Designing a minibinder against a DUF4783 domain-containing protein

The target is a DUF4783 domain-containing protein from a Sphingomonadales bacterium: MGVGSALFLSMLVLASYACDATVANTKLISSKSQGSTHGLSLIVRPDDRNDTPDFDKIVKLIRGMRADALLRHAGPRLEVVLGERESTCTNRAAYAMMRNFFEKHPIRNFKVLHQGGGQAAYLMGLYKDQVGETFKVRIFFGVHEGKWEITRLVFR

The starting binder is: SENEKYLSLFEDLVDFVKAQISVAKDPEHKETLKRVYAVLKKVRDAAREHRDDSEILRSLLPIILSVAKSSLNADEQAAVQNFVNSEFGPQ

Folding the sequences together gives this model.
Amino acid sequence: MGVGSALFLSMLVLASYACDATVANTKLISSKSQGSTHGLSLIVRPDDRNDTPDFDKIVKLIRGMRADALLRHAGPRLEVVLGERESTCTNRAAYAMMRNFFEKHPIRNFKVLHQGGGQAAYLMGLYKDQVGETFKVRIFFGVHEGKWEITRLVFR
Amino acid sequence: SENEKYLSLFEDLVDFVKAQISVAKDPEHKETLKRVYAVLKKVRDAAREHRDDSEILRSLLPIILSVAKSSLNADEQAAVQNFVNSEFGPQ
């Protein structure tokens, strides 16, 4: 049950992944996709303009329980996870879900843990309501027509 | 408990990579993210099945970090490291 079982599971997962990666790597070599290593040099500028969402604004909207304004930063559809329930929602449905969440869990405090931009834009924080229940919040972003949009909201 | 931290982290990483698939612009990277997502789902399922076995849970983290290092871009790797640090501290 101990070390032997852990090693076996680890080997199975890695073997499955390595097999898939080997096939993909062979295709890339055949297609002369070696130029991909050259394009990575531009990633060293992660703080270029529009590389990050306006996290301070999003945090302010959460702290104010502004479900309406928060969802104006999302597209027509987004994923919403509240507790164990995950839904792909219209913006209107997501607004209703978030308004109900804020009503049921009035904010006491929201603490920002960390955030990232560029090609992996996200905000992570801890939401504590007035009765002391804590939710780990993850907000993910994508760029659509030159603007940052919320693509996934997770409160668990 | 330490076990709950592993479970939370693996769920976070599944959520993260799923979000990355939806926003990836490069088709080749998008396909890579789908393969990473498949691996992370297997790790999460293994973690859920063995939630009371800290040795198994601990053994799954190096797998995730190896996959991240080999397959994710720099911004994505930084995010993964932040998720790990959020649960276990930078210690």

Every structure and outcome here is a computed prediction, not a measurement.

What happens if the binder takes S to D at position 8, D to E at 15 and S to K at 70? S8 grazes the target's K136 and R138, D15 packs on F140 and pairs with R152 and R156, and S70 brushes Y17. The trio is predicted to impair binding. D8 gains salt bridges to K136 and R138, K70 gains one to D20, and E15 keeps its pairings. But the binder shifts and loses packing elsewhere, which may outweigh these gains. The start remains the running best.

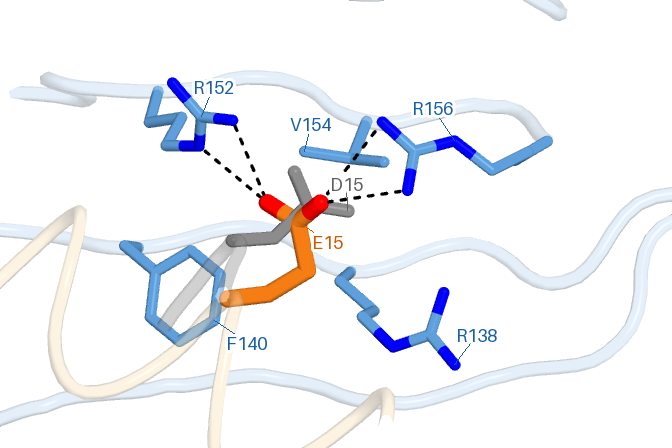
D to E at position 15 near the target's R138, F140, R152 and R156, with the old side chain gray, the new one orange and target residues blue. Here and below, any dashes link polar atoms that lie close in one sampled model; the text follows the consensus of the predictions, so the two can differ.

How about I to L at position 56 with F to M at 83? I56, in the binder's third helix, touches the target's A6, while F83, in the fourth, rests on H114, Y122 and M124. Predicted affinity is higher, and both substitutions enter the running best. L56 also reaches L9, and M83 keeps the same partners. Flexible methionine may fit that patch better, though either change could be responsible.

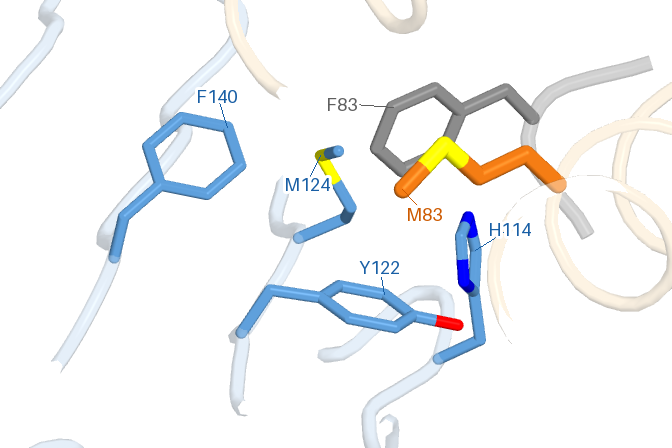
F to M at position 83, with the target's H114, Y122 and M124.

What does E to K at position 11 do? E11, in the first helix, forms a salt bridge with the target's R156. This variant is predicted to bind far more weakly. K11 merely skims E84, and the binder's D12 gains a bridge to R156 but loses its bridge to K136. A positive charge probably sits badly beside this basic surface.

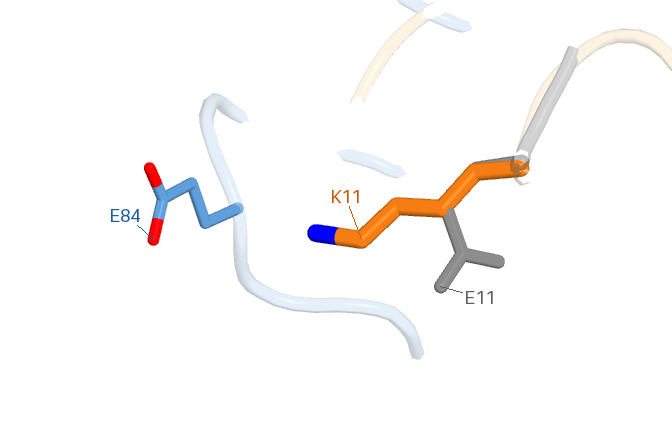
E to K at position 11 with the target's E84, the old binder laid onto the new pose.

And D to H at position 75? D75, in the fourth helix, packs on the target's G118 and hydrogen-bonds to the backbone of Q119. The predicted effect is negative. H75 makes only glancing contact with A120, so it seems to give up the hold on this loop without supplying other packing.

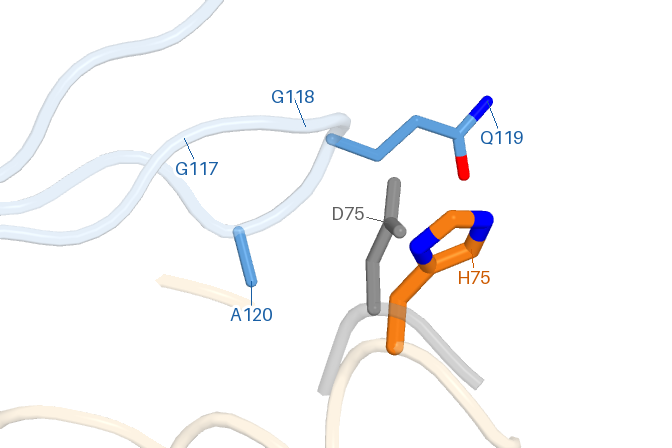
D to H at position 75, beside the target's G117 to A120.

What if E to K at position 11 comes with D to L at 12? E11 pairs with the target's R156, while D12 pairs with K136 and R138 and packs on M124. The pair is expected to reduce affinity sharply, and no reliable bound arrangement emerges. Leucine cannot form salt bridges, but K11 is already harmful alone, so the share of L12 is unknown.

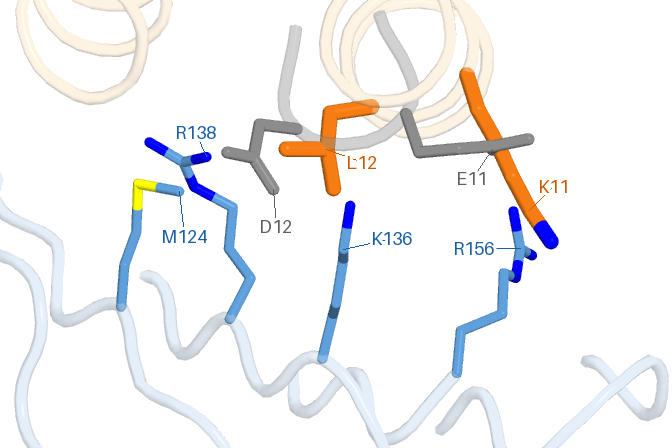
D to L at position 12 and E to K at 11, with the target's M124, K136, R138 and R156.

How does the binder respond to Q to I at position 20 and D to N at 75? Q20 packs on the target's A120, and D75 holds the same loop at G118 and Q119. Predicted affinity is much lower. I20 hardly reaches A120, N75 has no lasting partner, and the binder moves. Loosening both holds on one loop may be the cause.

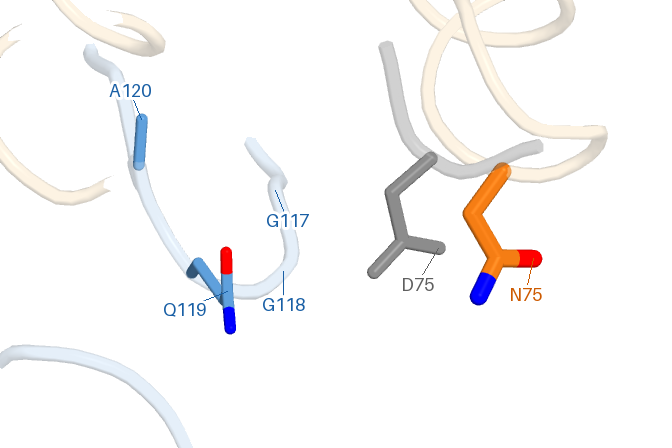
D to N at position 75, beside the target's G117 to A120.

What follows from D to N at position 12, E to P at 28 and R to V at 35? D12 bridges to the target's K136 and R138. In the binder's second helix, E28 grazes S31 and R35 packs on D20 of the target. Together they are predicted to impair binding severely, leaving the binder's placement uncertain. Asparagine removes a paired charge, proline can disrupt a helix and valine shortens the reach, so any could contribute.

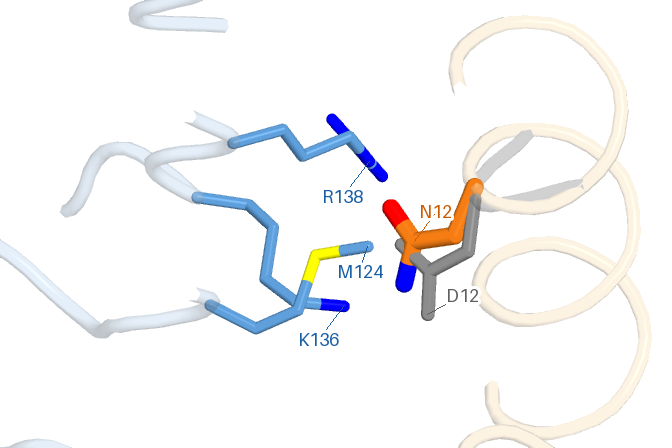
D to N at position 12 with the target's M124, K136 and R138, the variant laid onto the earlier pose.

What about V to I at position 39 and A to M at 46, both in the second helix? V39 brushes the target's V13, and A46 has no regular partner. The design is predicted to bind more weakly. M46 reaches the target's F8 and L12, but I39 finds nothing steady, and the binder shifts, losing packing on T151, D20 and A6. The new hydrophobic contact apparently does not repay those losses.

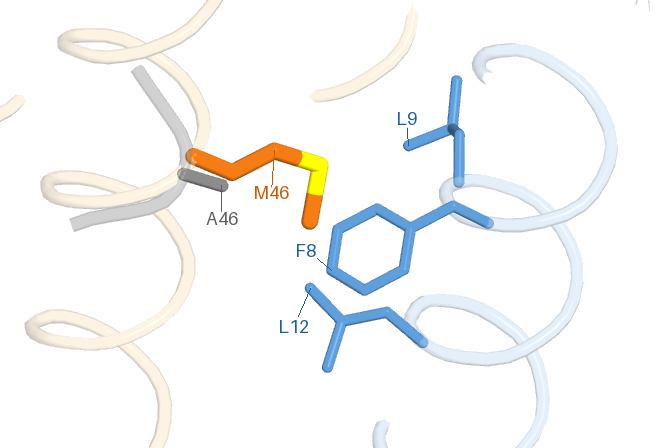
A to M at position 46, with the target's F8, L9 and L12.

How does S to L at position 70 fare? S70, in the third helix, lightly touches the target's Y17. The substitution is expected to reduce affinity. L70 only skims A21 and N25, so it may add hydrophobic surface with little to bury it against.

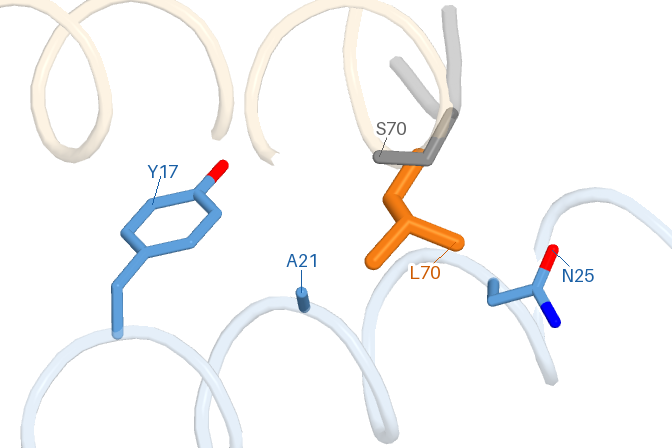
S to L at position 70, with the target's Y17, A21 and N25.

What comes of E to I at position 11, D to E at 15 and L to F at 56? E11 pairs with the target's R156. D15 pairs with R138, R152 and R156 and packs on F140 and V154, while L56 touches A6 and L9. The predicted effect is strongly negative. In a shifted pose, I11 has no salt bridge, E15 still pairs with R152 and R156, and F56 loses steady contact. The missing acid at 11 is a plausible culprit, though not isolated here.

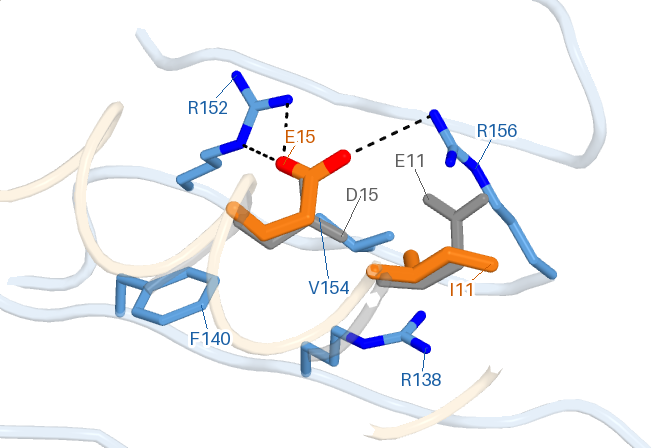
D to E at position 15 and E to I at 11, with the target's R138, F140, R152 and R156.

What does D to E at position 15 do by itself? D15 lies among the target's R138, R152 and R156, against F140 and V154. It is predicted to improve binding, and E15 joins the running best. The longer acid keeps its bridges to R152 and R156 but gains no partner, so the contacts do not explain the advantage. The earlier setbacks involving E15 probably came from its companions.

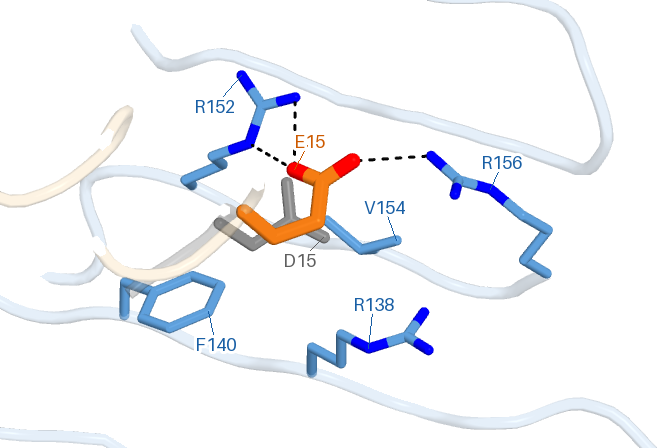
D to E at position 15, with the target's R138, F140, R152, V154 and R156.

Now, what of K to M at position 42, S to I at 66 and D to F at 75? K42 and S66 have no stable partners, while D75 packs on the target's G117 and G118 and hydrogen-bonds to the Q119 backbone. Predicted affinity is about the same, so the running best stays. As the binder shifts, M42 meets the target's L14, I66 remains unengaged, and F75 lies on G117, G118 and A120. New packing may offset the lost hydrogen bond.

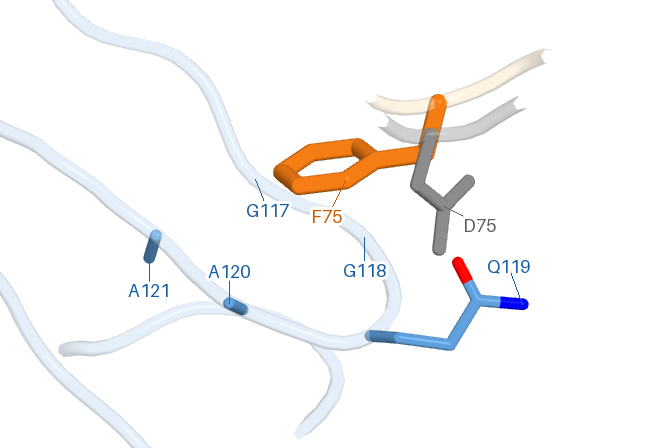
D to F at position 75, beside the target's G117 to A121.

Where do A to R at position 19, T to N at 32 and A to D at 74 lead? A19 nestles against the target's F140 and R152, T32 grazes its V23, and A74 has no consistent contact. They are expected to reduce affinity greatly, and no dependable pose is found. Arginine could crowd the space at 19 and repel R152, although the other substitutions cannot be cleared.

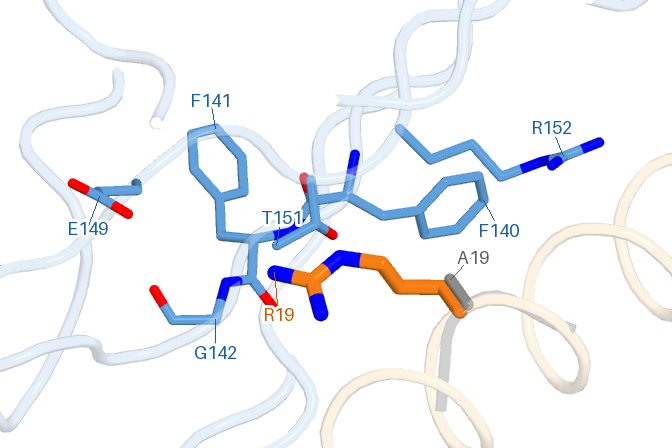
A to R at position 19 with the target's F140, T151 and R152, the variant laid onto the earlier pose.

How do S to D at position 8, Q to R at 20 and S to G at 86 play out? S8 hydrogen-bonds to the target's K136, Q20 packs on A120, and S86 packs on and hydrogen-bonds to H114. The variant is predicted to bind more tightly and becomes the running best. The pose shifts, D8 bridges to K136 and R138, R20 stays on A120, and G86 nearly lets go of H114. The extra acid may help, but it made the same bridges in the first trial without an overall gain, so the credit stays with the group.

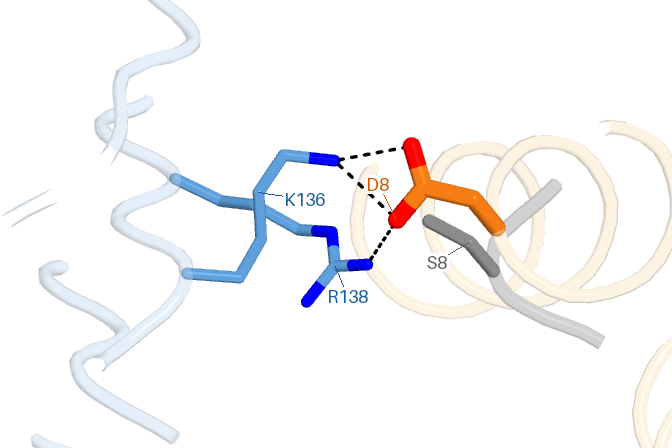
S to D at position 8, with the target's K136 and R138.

With D8 in place, what is the effect of E to K at position 11 and E to D at 28? E11 packs on the target's R138 and pairs with R156, while E28 has no persistent partner. Predicted affinity is far lower, with no trustworthy pose. This echoes K11 alone and suggests that neighboring acids cannot make up for the charge reversal.

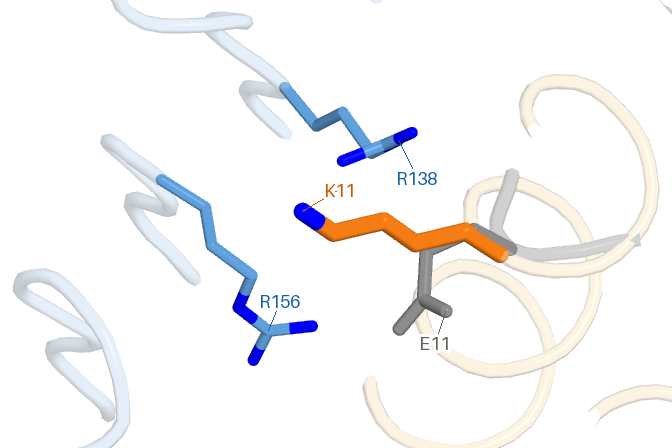
E to K at position 11 with the target's R138 and R156, the variant laid onto the earlier pose.

What happens with R to F at position 20? R20 lies against the target's A120. The change is predicted to impair binding greatly. F20 still touches A120, but the binder moves: its F16 leaves A120 for Y122 and M124, and its A19 loses R152. This spot may suit a flexible, polar side chain better than a rigid hydrophobic one.

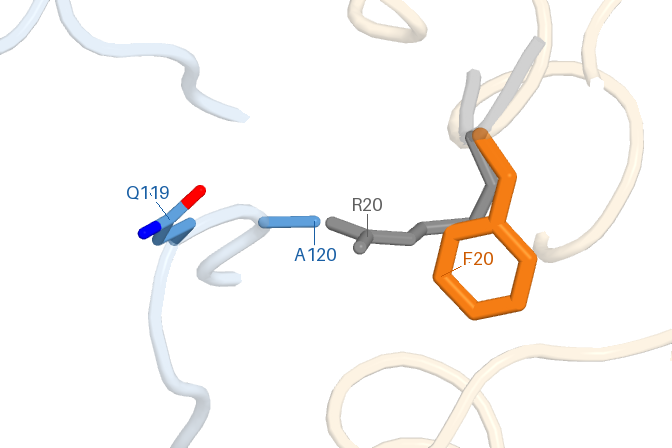
R to F at position 20, with the target's Q119 and A120.

Does D to N at position 53 matter? D53 sits in a binder loop without steady target contact. Predicted affinity is essentially unchanged, and the running best is kept. The pose shifts, but N53 finds no partner either, suggesting that this charge contributes little.

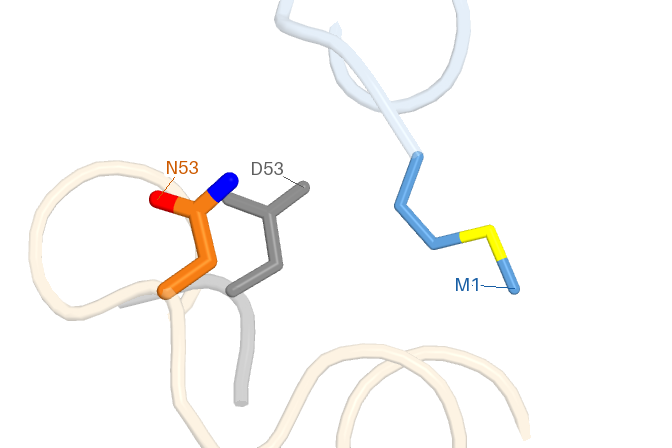
D to N at position 53, with the target's M1.

And D to S at position 53 with L to Q at 56? Neither old residue holds a steady target contact in the running best. The predicted effect is neutral, and neither substitution is kept. S53 stays free and Q56 touches the target's A6, so this region appears tolerant.

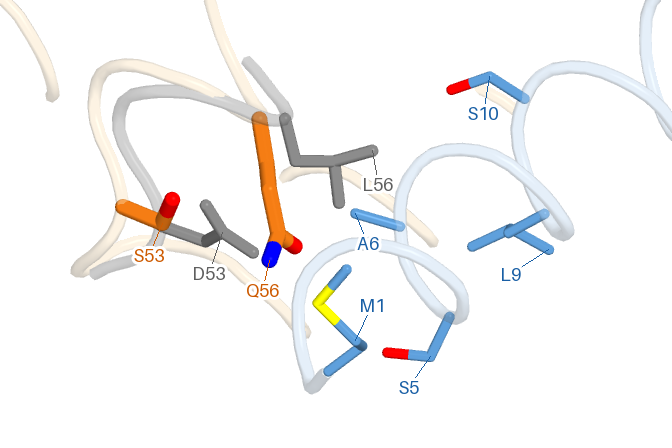
L to Q at position 56 and D to S at 53, with the target's M1, A6 and L9.

The best design overall carries D8, E15, R20, L56, M83 and G86, and is predicted to bind far more tightly than the start, with a confidently modelled interface: SENEKYLDLFEDLVEFVKARISVAKDPEHKETLKRVYAVLKKVRDAAREHRDDSELLRSLLPIILSVAKSSLNADEQAAVQNMVNGEFGPQ

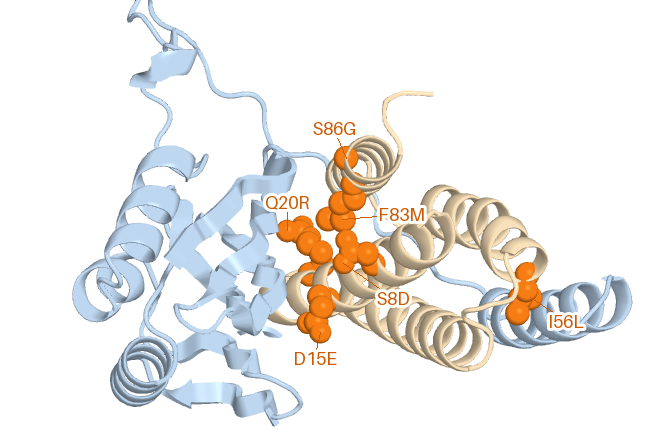
The final complex, with the target pale blue, the binder pale orange and side chains that differ from the start as orange spheres.

What, then, does this target want? The predictions favor an acidic face on the binder's first helix, with D8, E11, D12 and E15 meeting the target's K136, R138, R152 and R156. The clearest evidence is for keeping an acid at 11 and choosing glutamate over aspartate at 15. Beside them, binder F16 and a small A19 cover the target's F140, and a long polar residue at 20 lies on A120. In the fourth helix, the favored design sets a hydrophobic M83 against the target's H114, Y122 and M124 and keeps D75 by the loop at Q119.

The predictions argue against lysine at binder position 11, phenylalanine at 20, leucine at 70 and histidine at 75. Less certainly, since these come only in combinations, they discourage removing the acid at 12 or enlarging 19. Positions 53 and 56 look forgiving, and extra contacts with the target's N-terminal region bring no consistent predicted gain.